A phenylalanine at the very end of the target chain was the most distinctive residue of this site, an aromatic ring in a loop beside a helix rich in arginine and lysine. The target was the Arenimonas UPF0102 protein GCM10010960_09650, and the binder was a helical miniprotein of 66 residues. All structures and binding effects described here were predicted by computation, and none was measured.

Target sequence: MAEDAALAFLTARGLTLLERNARFSVGELDLILLHGDTLVFAEVRQRKSEAFGGAAQSIDARKRRKCALAAQCWLKRNPRFADASCRFDAVLLTGTEDDWRIEWIQGAFVFEDVF

Starting binder: SMKERYRKILEDNGFEVSMALLVFFAVIVKDVEDGEDMDEVLDEPGAELEDDAVAFIRRYIKENVL

Backbone model:
Amino acid sequence: MAEDAALAFLTARGLTLLERNARFSVGELDLILLHGDTLVFAEVRQRKSEAFGGAAQSIDARKRRKCALAAQCWLKRNPRFADASCRFDAVLLTGTEDDWRIEWIQGAFVFEDVF
Amino acid sequence: SMKERYRKILEDNGFEVSMALLVFFAVIVKDVEDGEDMDEVLDEPGAELEDDAVAFIRRYIKENVL
């Protein structure tokens, strides 16, 4: 499964999983992790090919808003992280379960970008 | 900036502004501007906010968006 591959990729690079598939009425957070002191909300995307990277890699304003809203809901439920620095990453997977090619975009956006 | 506009609106209405409140307010307003249903957008965020903040956001949207 692409999400499992993304998680393995991130944990191999030192991130610690806190929760996966956190669901809210306004949206879902795929992976929630710590990267050092930074709280990371990582979205996992499977693409058909890398050739469409530009359009497929952009996160439109509506998607950013839904992610940000879900993340704030999660933060309210997890007050120990109320003061944490946060960022939103994207993990893009191309290929098949036997041969994933993975692009990790760190800091695709931050809360400041939703205004 | 848009962030500063939203901050000023909240401050002018008596709220102490955190990043959380800013994001909730700005995003809910923008989602309703884009045609989302206010009650649906506020369902779970409303449970995470103080009652006076929810009441203000509903009033603001009714007066300025809808």

At the start, binder helices 1 and 2 surrounded the target's Phe115. Helix 2 also lay along the target helix bearing Arg65, Leu69 and Gln72, while helix 3 reached the target loop at Ser25 and Val26.

In round 1, M19I ranked lower than the starting design and was dropped. Isoleucine in helix 2 still touched target Phe115, as methionine had, but binder Met2 lost that ring. The branched side chain may have disturbed the packing nearby.

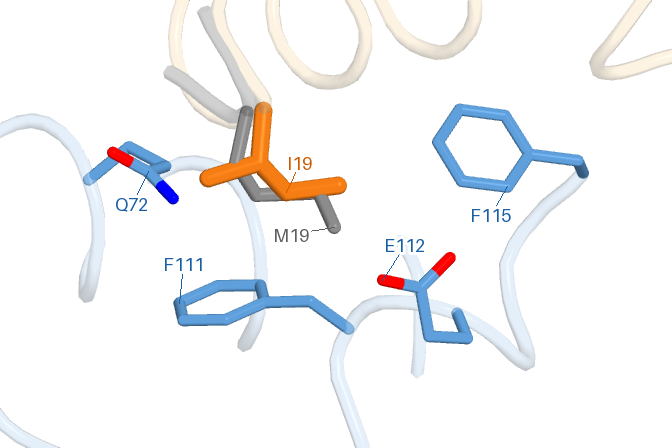
M19I near target Phe111 and Phe115, with the old side chain gray, the new one orange and target residues blue. Each close-up shows one of several predicted models, with close polar atoms joined by dashes; a bond that most other predictions lack is treated as absent in the text.

Round 2 tried V27E, which was predicted to be severely damaging. The helix 2 valine had rested against target Arg65, Leu69 and Val114, and the variant could not be placed reliably. Burying a carboxylate on this partly nonpolar patch was probably costly.

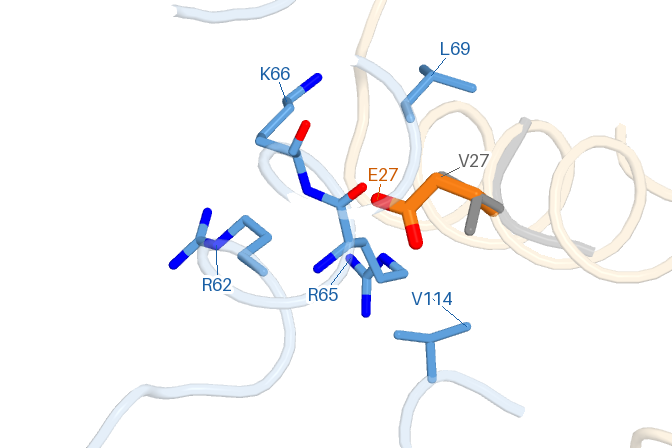
V27E, overlaid on the earlier pose, near target Arg65, Leu69 and Val114.

L22F, in round 3, ranked far lower. Leucine had packed from helix 2 against target Phe115, whereas phenylalanine made no stable contact. Binder Met2 and Lys3 also lost Phe115, and Lys3 lost its salt bridge to target Glu112, suggesting that the added bulk displaced helix 1.

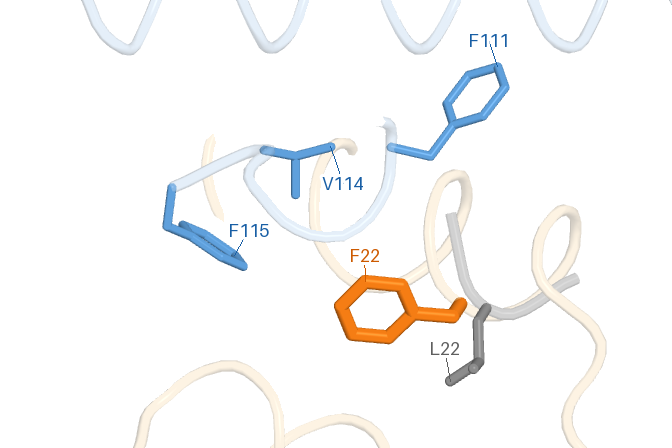
L22F beside target Phe111, Val114 and Phe115.

Round 4's replacement, M19R, was predicted to be neutral and was not kept. Arginine gave up target Phe115 for packing against Phe111 and a hydrogen bond to the Ala82 backbone. A long, flexible side chain could apparently find compensating contacts where isoleucine could not.

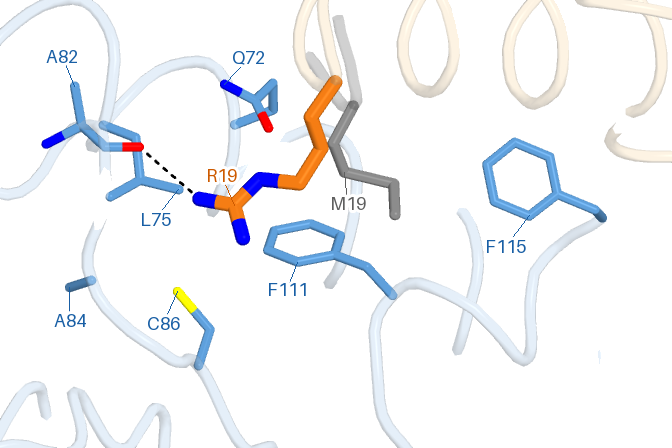
M19R among target Ala82, Phe111 and Phe115.

In round 5, K3V was predicted to impair binding greatly. Valine in helix 1 kept contact with target Phe115 but lost lysine's packing and salt bridge with Glu112, a likely cause of the drop. Binder Glu36 also lost its salt bridge to target Lys66.

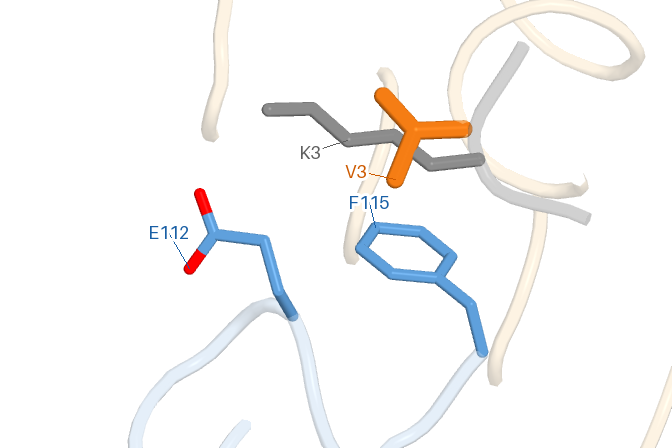
K3V next to target Glu112 and Phe115.

Round 6 introduced A26R, and the design ranked far lower. The small helix 2 alanine had sat against target Phe115. Arginine probably did not fit there, although the variant gave no trustworthy arrangement to inspect.

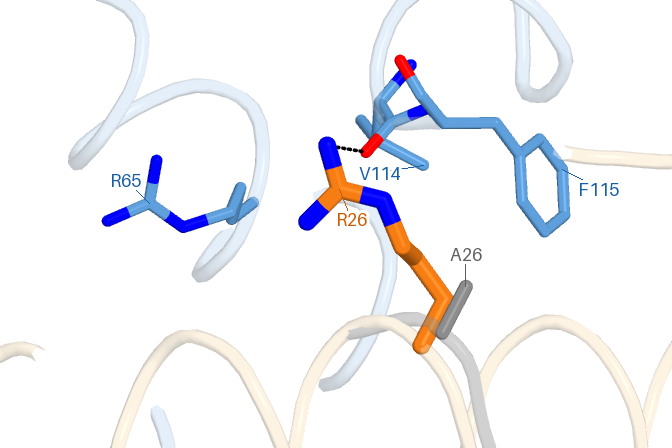
A26R with target Arg65, Val114 and Phe115.

E44K, in round 7, was predicted to be beneficial and became the running best. The helix 3 glutamate had touched target Phe24 and Ser25, hydrogen-bonded to the Ser25 backbone and formed a salt bridge with Arg77. Lysine instead lay against target Ser25 and Val26. Elsewhere, binder Tyr6, Met19 and Ala20 gained contacts with target Phe115, Phe111 and Gln72, respectively, while other contacts lapsed. The benefit may have come from a resettling of the whole interface.

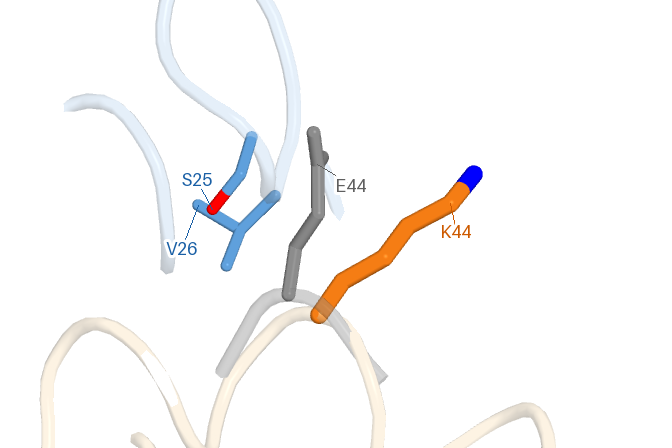
E44K by target Ser25 and Val26, with the old binder overlaid on the new pose.

Round 8 added K30Q/G46K, which ranked far higher, and both replacements were carried forward. In helix 2, Lys30 had leaned on target Arg65, Val114 and Phe115. Glutamine still packed against Arg65, and it hydrogen-bonded to that residue and to the Val114 backbone. Position 46, in helix 3, had no stable target contact before or after, while binder Glu48 gained a salt bridge to target Arg77. Removing a positive charge beside Arg65 plausibly helped, but neither replacement was tested alone.

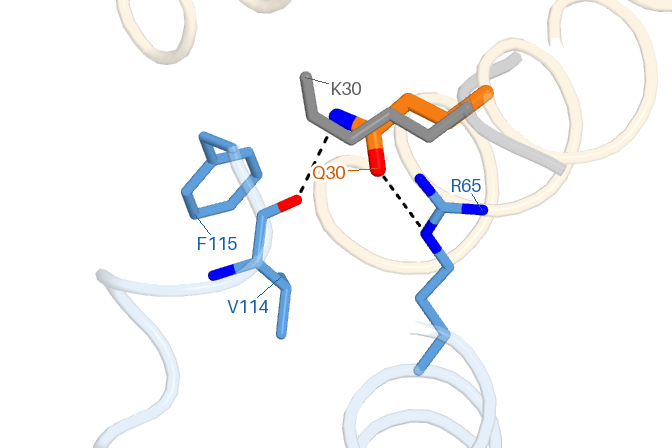
K30Q beside target Arg65, Val114 and Phe115.

In round 9, P45S was predicted to improve binding and joined the running best. The helix 3 proline had packed against target Val26, which serine only grazed. Binder Phe24 gained contact with target Cys73, and binder Glu48 lost a backbone hydrogen bond with target Lys76. These contacts did not clearly explain the gain, though removing proline may have relaxed the helix.

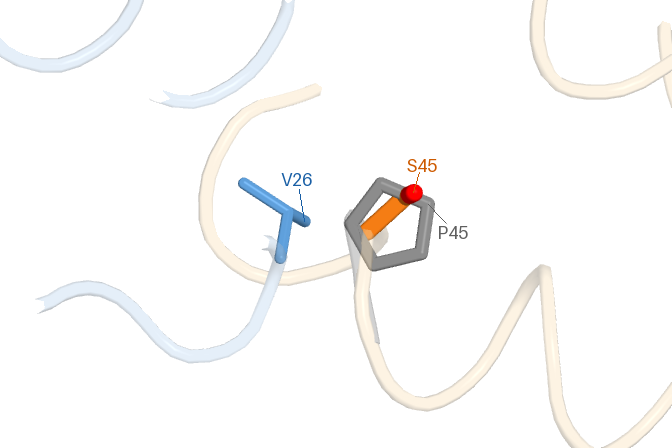
P45S next to target Val26.

Round 10 repeated K3V on this new background, where it was predicted to be deleterious. Valine again kept target Phe115 and forfeited the Glu112 salt bridge, and binder Met19 lost target Phe111 and Phe115. A penalty on both backgrounds supported a role for the charge pair.

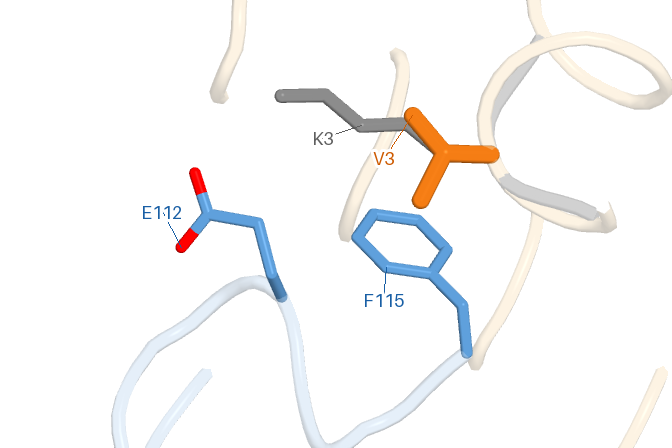
K3V with target Glu112 and Phe115.

V27M/E48W ranked far lower in round 11. Methionine kept valine's target partners, but binder Gln30 lost its hydrogen bond to target Arg65. In helix 3, tryptophan exchanged glutamate's salt bridges with target Lys76 and Arg77 for broader packing and a hydrogen bond to Ser25. Crowding at position 27, the lost charge pairs or both could have been responsible.

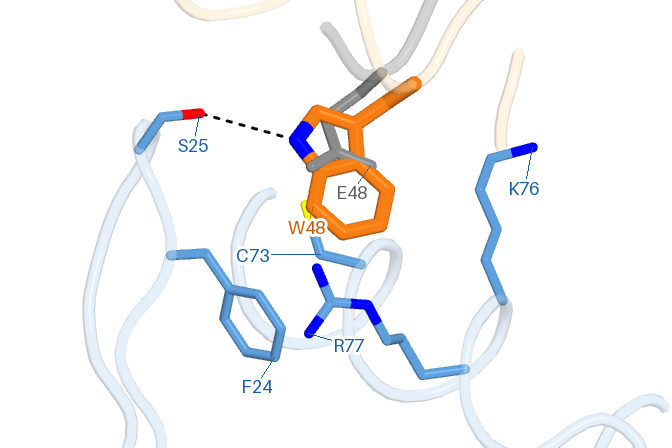
E48W among target Phe24, Ser25, Cys73, Lys76 and Arg77.

In round 12, K44Q was predicted to be tolerated, with no gain, so lysine stayed. Both residues made the same backbone hydrogen bond with target Ser25. This suggested that position 44 did not need a positive charge, and that round 7 may have owed more to removing glutamate.

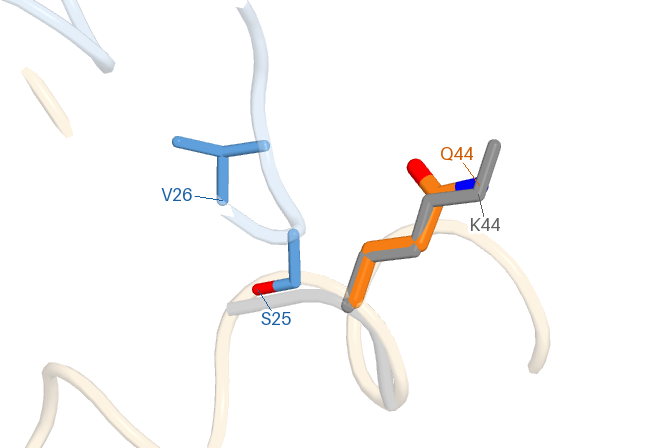
K44Q by target Ser25 and Val26.

Round 13 tested F24W/E36W, a pair predicted to be highly damaging. Binder Phe24, in helix 2, had packed against target Leu69 and Cys73, and binder Glu36, in a loop, had formed a salt bridge with target Arg62. No reliable complex emerged, so the effects of a larger ring and a lost charge could not be separated.

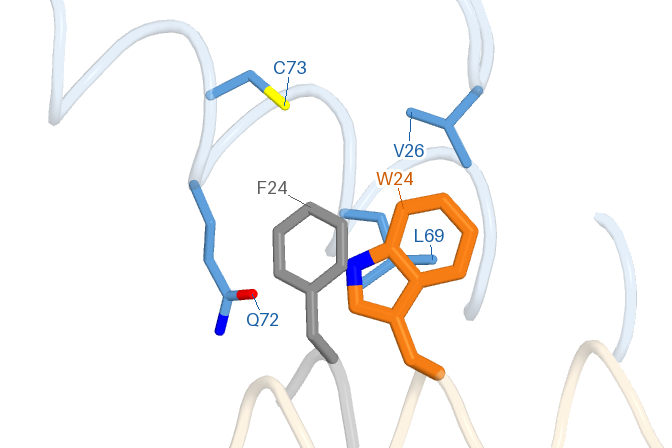
F24W near target Val26, Leu69, Gln72 and Cys73.

Q30H, in round 14, ranked about level with the running best and was not adopted. Histidine lost the hydrogen bond to target Arg65 but kept the packing there and the bond to the Val114 backbone. It also touched Phe115 and bonded to its backbone, apparently an even trade.

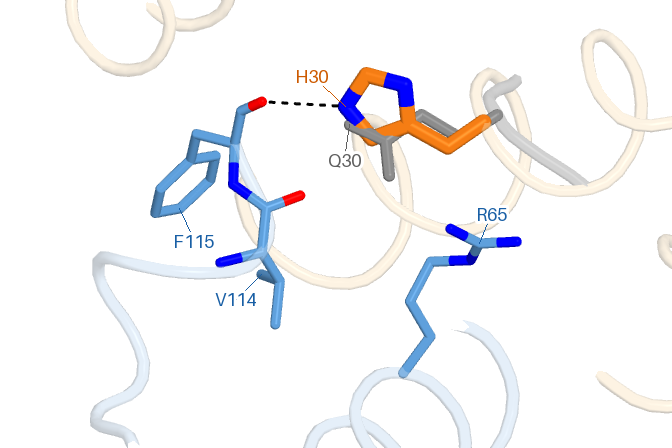
Q30H beside target Arg65, Val114 and Phe115.

In round 15, V27Y was predicted to impair binding sharply. Tyrosine kept target Arg65 and Leu69 but lost Val114, and binder Gln30 no longer hydrogen-bonded to Arg65. Loss of that bond in the Met27 variant too pointed to a space too tight for large side chains.

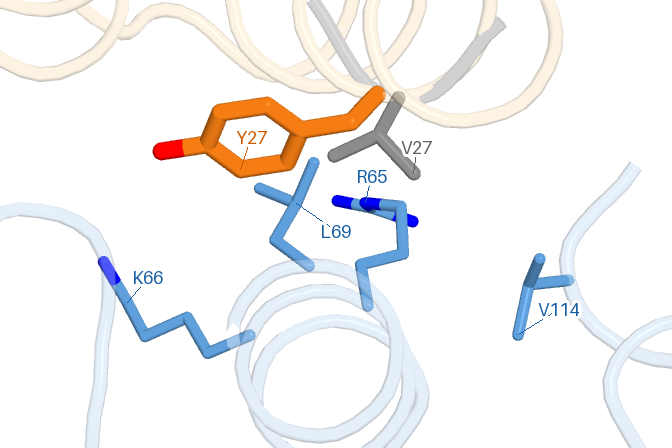
V27Y among target Arg65, Leu69 and Val114.

Round 16 brought V27G/Q30K, which ranked far lower. Glycine only brushed target Arg65 and left Leu69 and Val114, while lysine packed against Arg65 and Phe115 without glutamine's hydrogen bonds. Either loss could have mattered, as could glycine's tendency to destabilize helices.

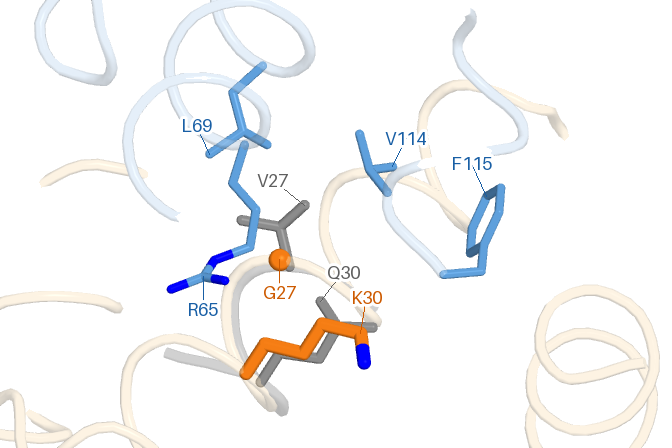
V27G/Q30K with target Arg65, Leu69, Val114 and Phe115.

In round 17, A20V/D31E was predicted to be neutral and was not retained. Within helix 2, valine touched target Gln72 as alanine had, and glutamate kept aspartate's salt bridge to target Arg65 while adding one to Arg62. Binder Val27 lost target Val114, however, and binder Gln30 lost its packing against Arg65, perhaps cancelling the gains.

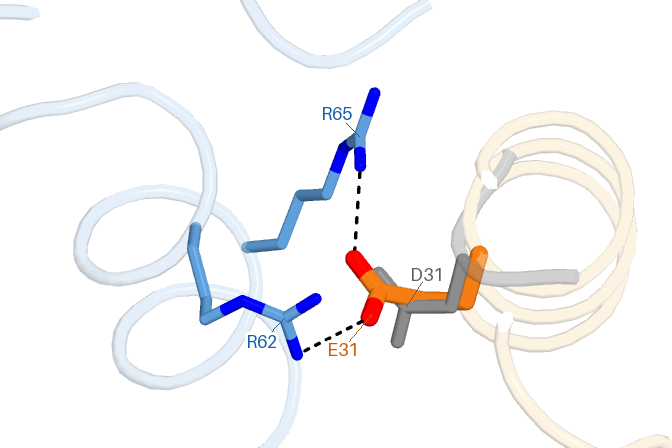
D31E next to target Arg62 and Arg65.

The best design overall was that of round 9, carrying K30Q/E44K/P45S/G46K. It ranked far higher than the start, and its interface was predicted with confidence.

Final binder: SMKERYRKILEDNGFEVSMALLVFFAVIVQDVEDGEDMDEVLDKSKAELEDDAVAFIRRYIKENVL

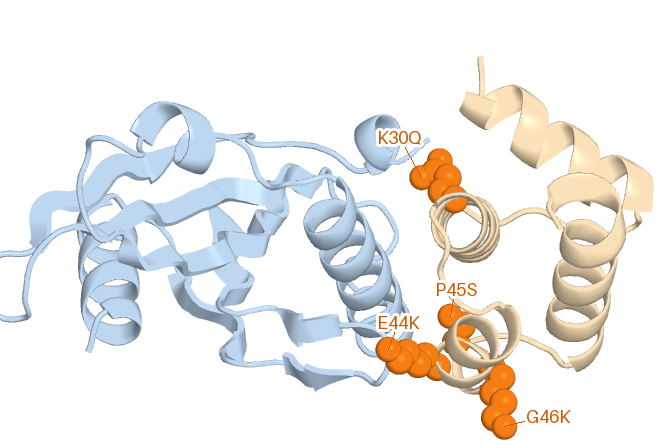
The final complex, with the target pale blue, the binder pale orange and side chains that differ from the start as orange spheres.

The predictions favored a binder that enclosed target Phe115 with Met2, Tyr6, Met19, Leu22 and a small Ala26, with Lys3 paired to target Glu112. Along the target helix, they favored a compact nonpolar valine at binder position 27 and a neutral hydrogen-bonding residue, glutamine or histidine, at position 30. The best design also kept its Phe24 against target Leu69 and Cys73, and its acidic Asp31, Asp34, Glu36 and Glu48 opposite the target's basic side chains. In helix 3, lysine or glutamine suited position 44, and serine was preferred to proline at 45.

The replacements to avoid, by these predictions, were charge or bulk at binder position 27, larger side chains at 22 and 26, isoleucine at 19 and valine at 3. Glycine at 27 and tryptophan at 24, 36 or 48 were also suspect, although each was tried only as part of a pair.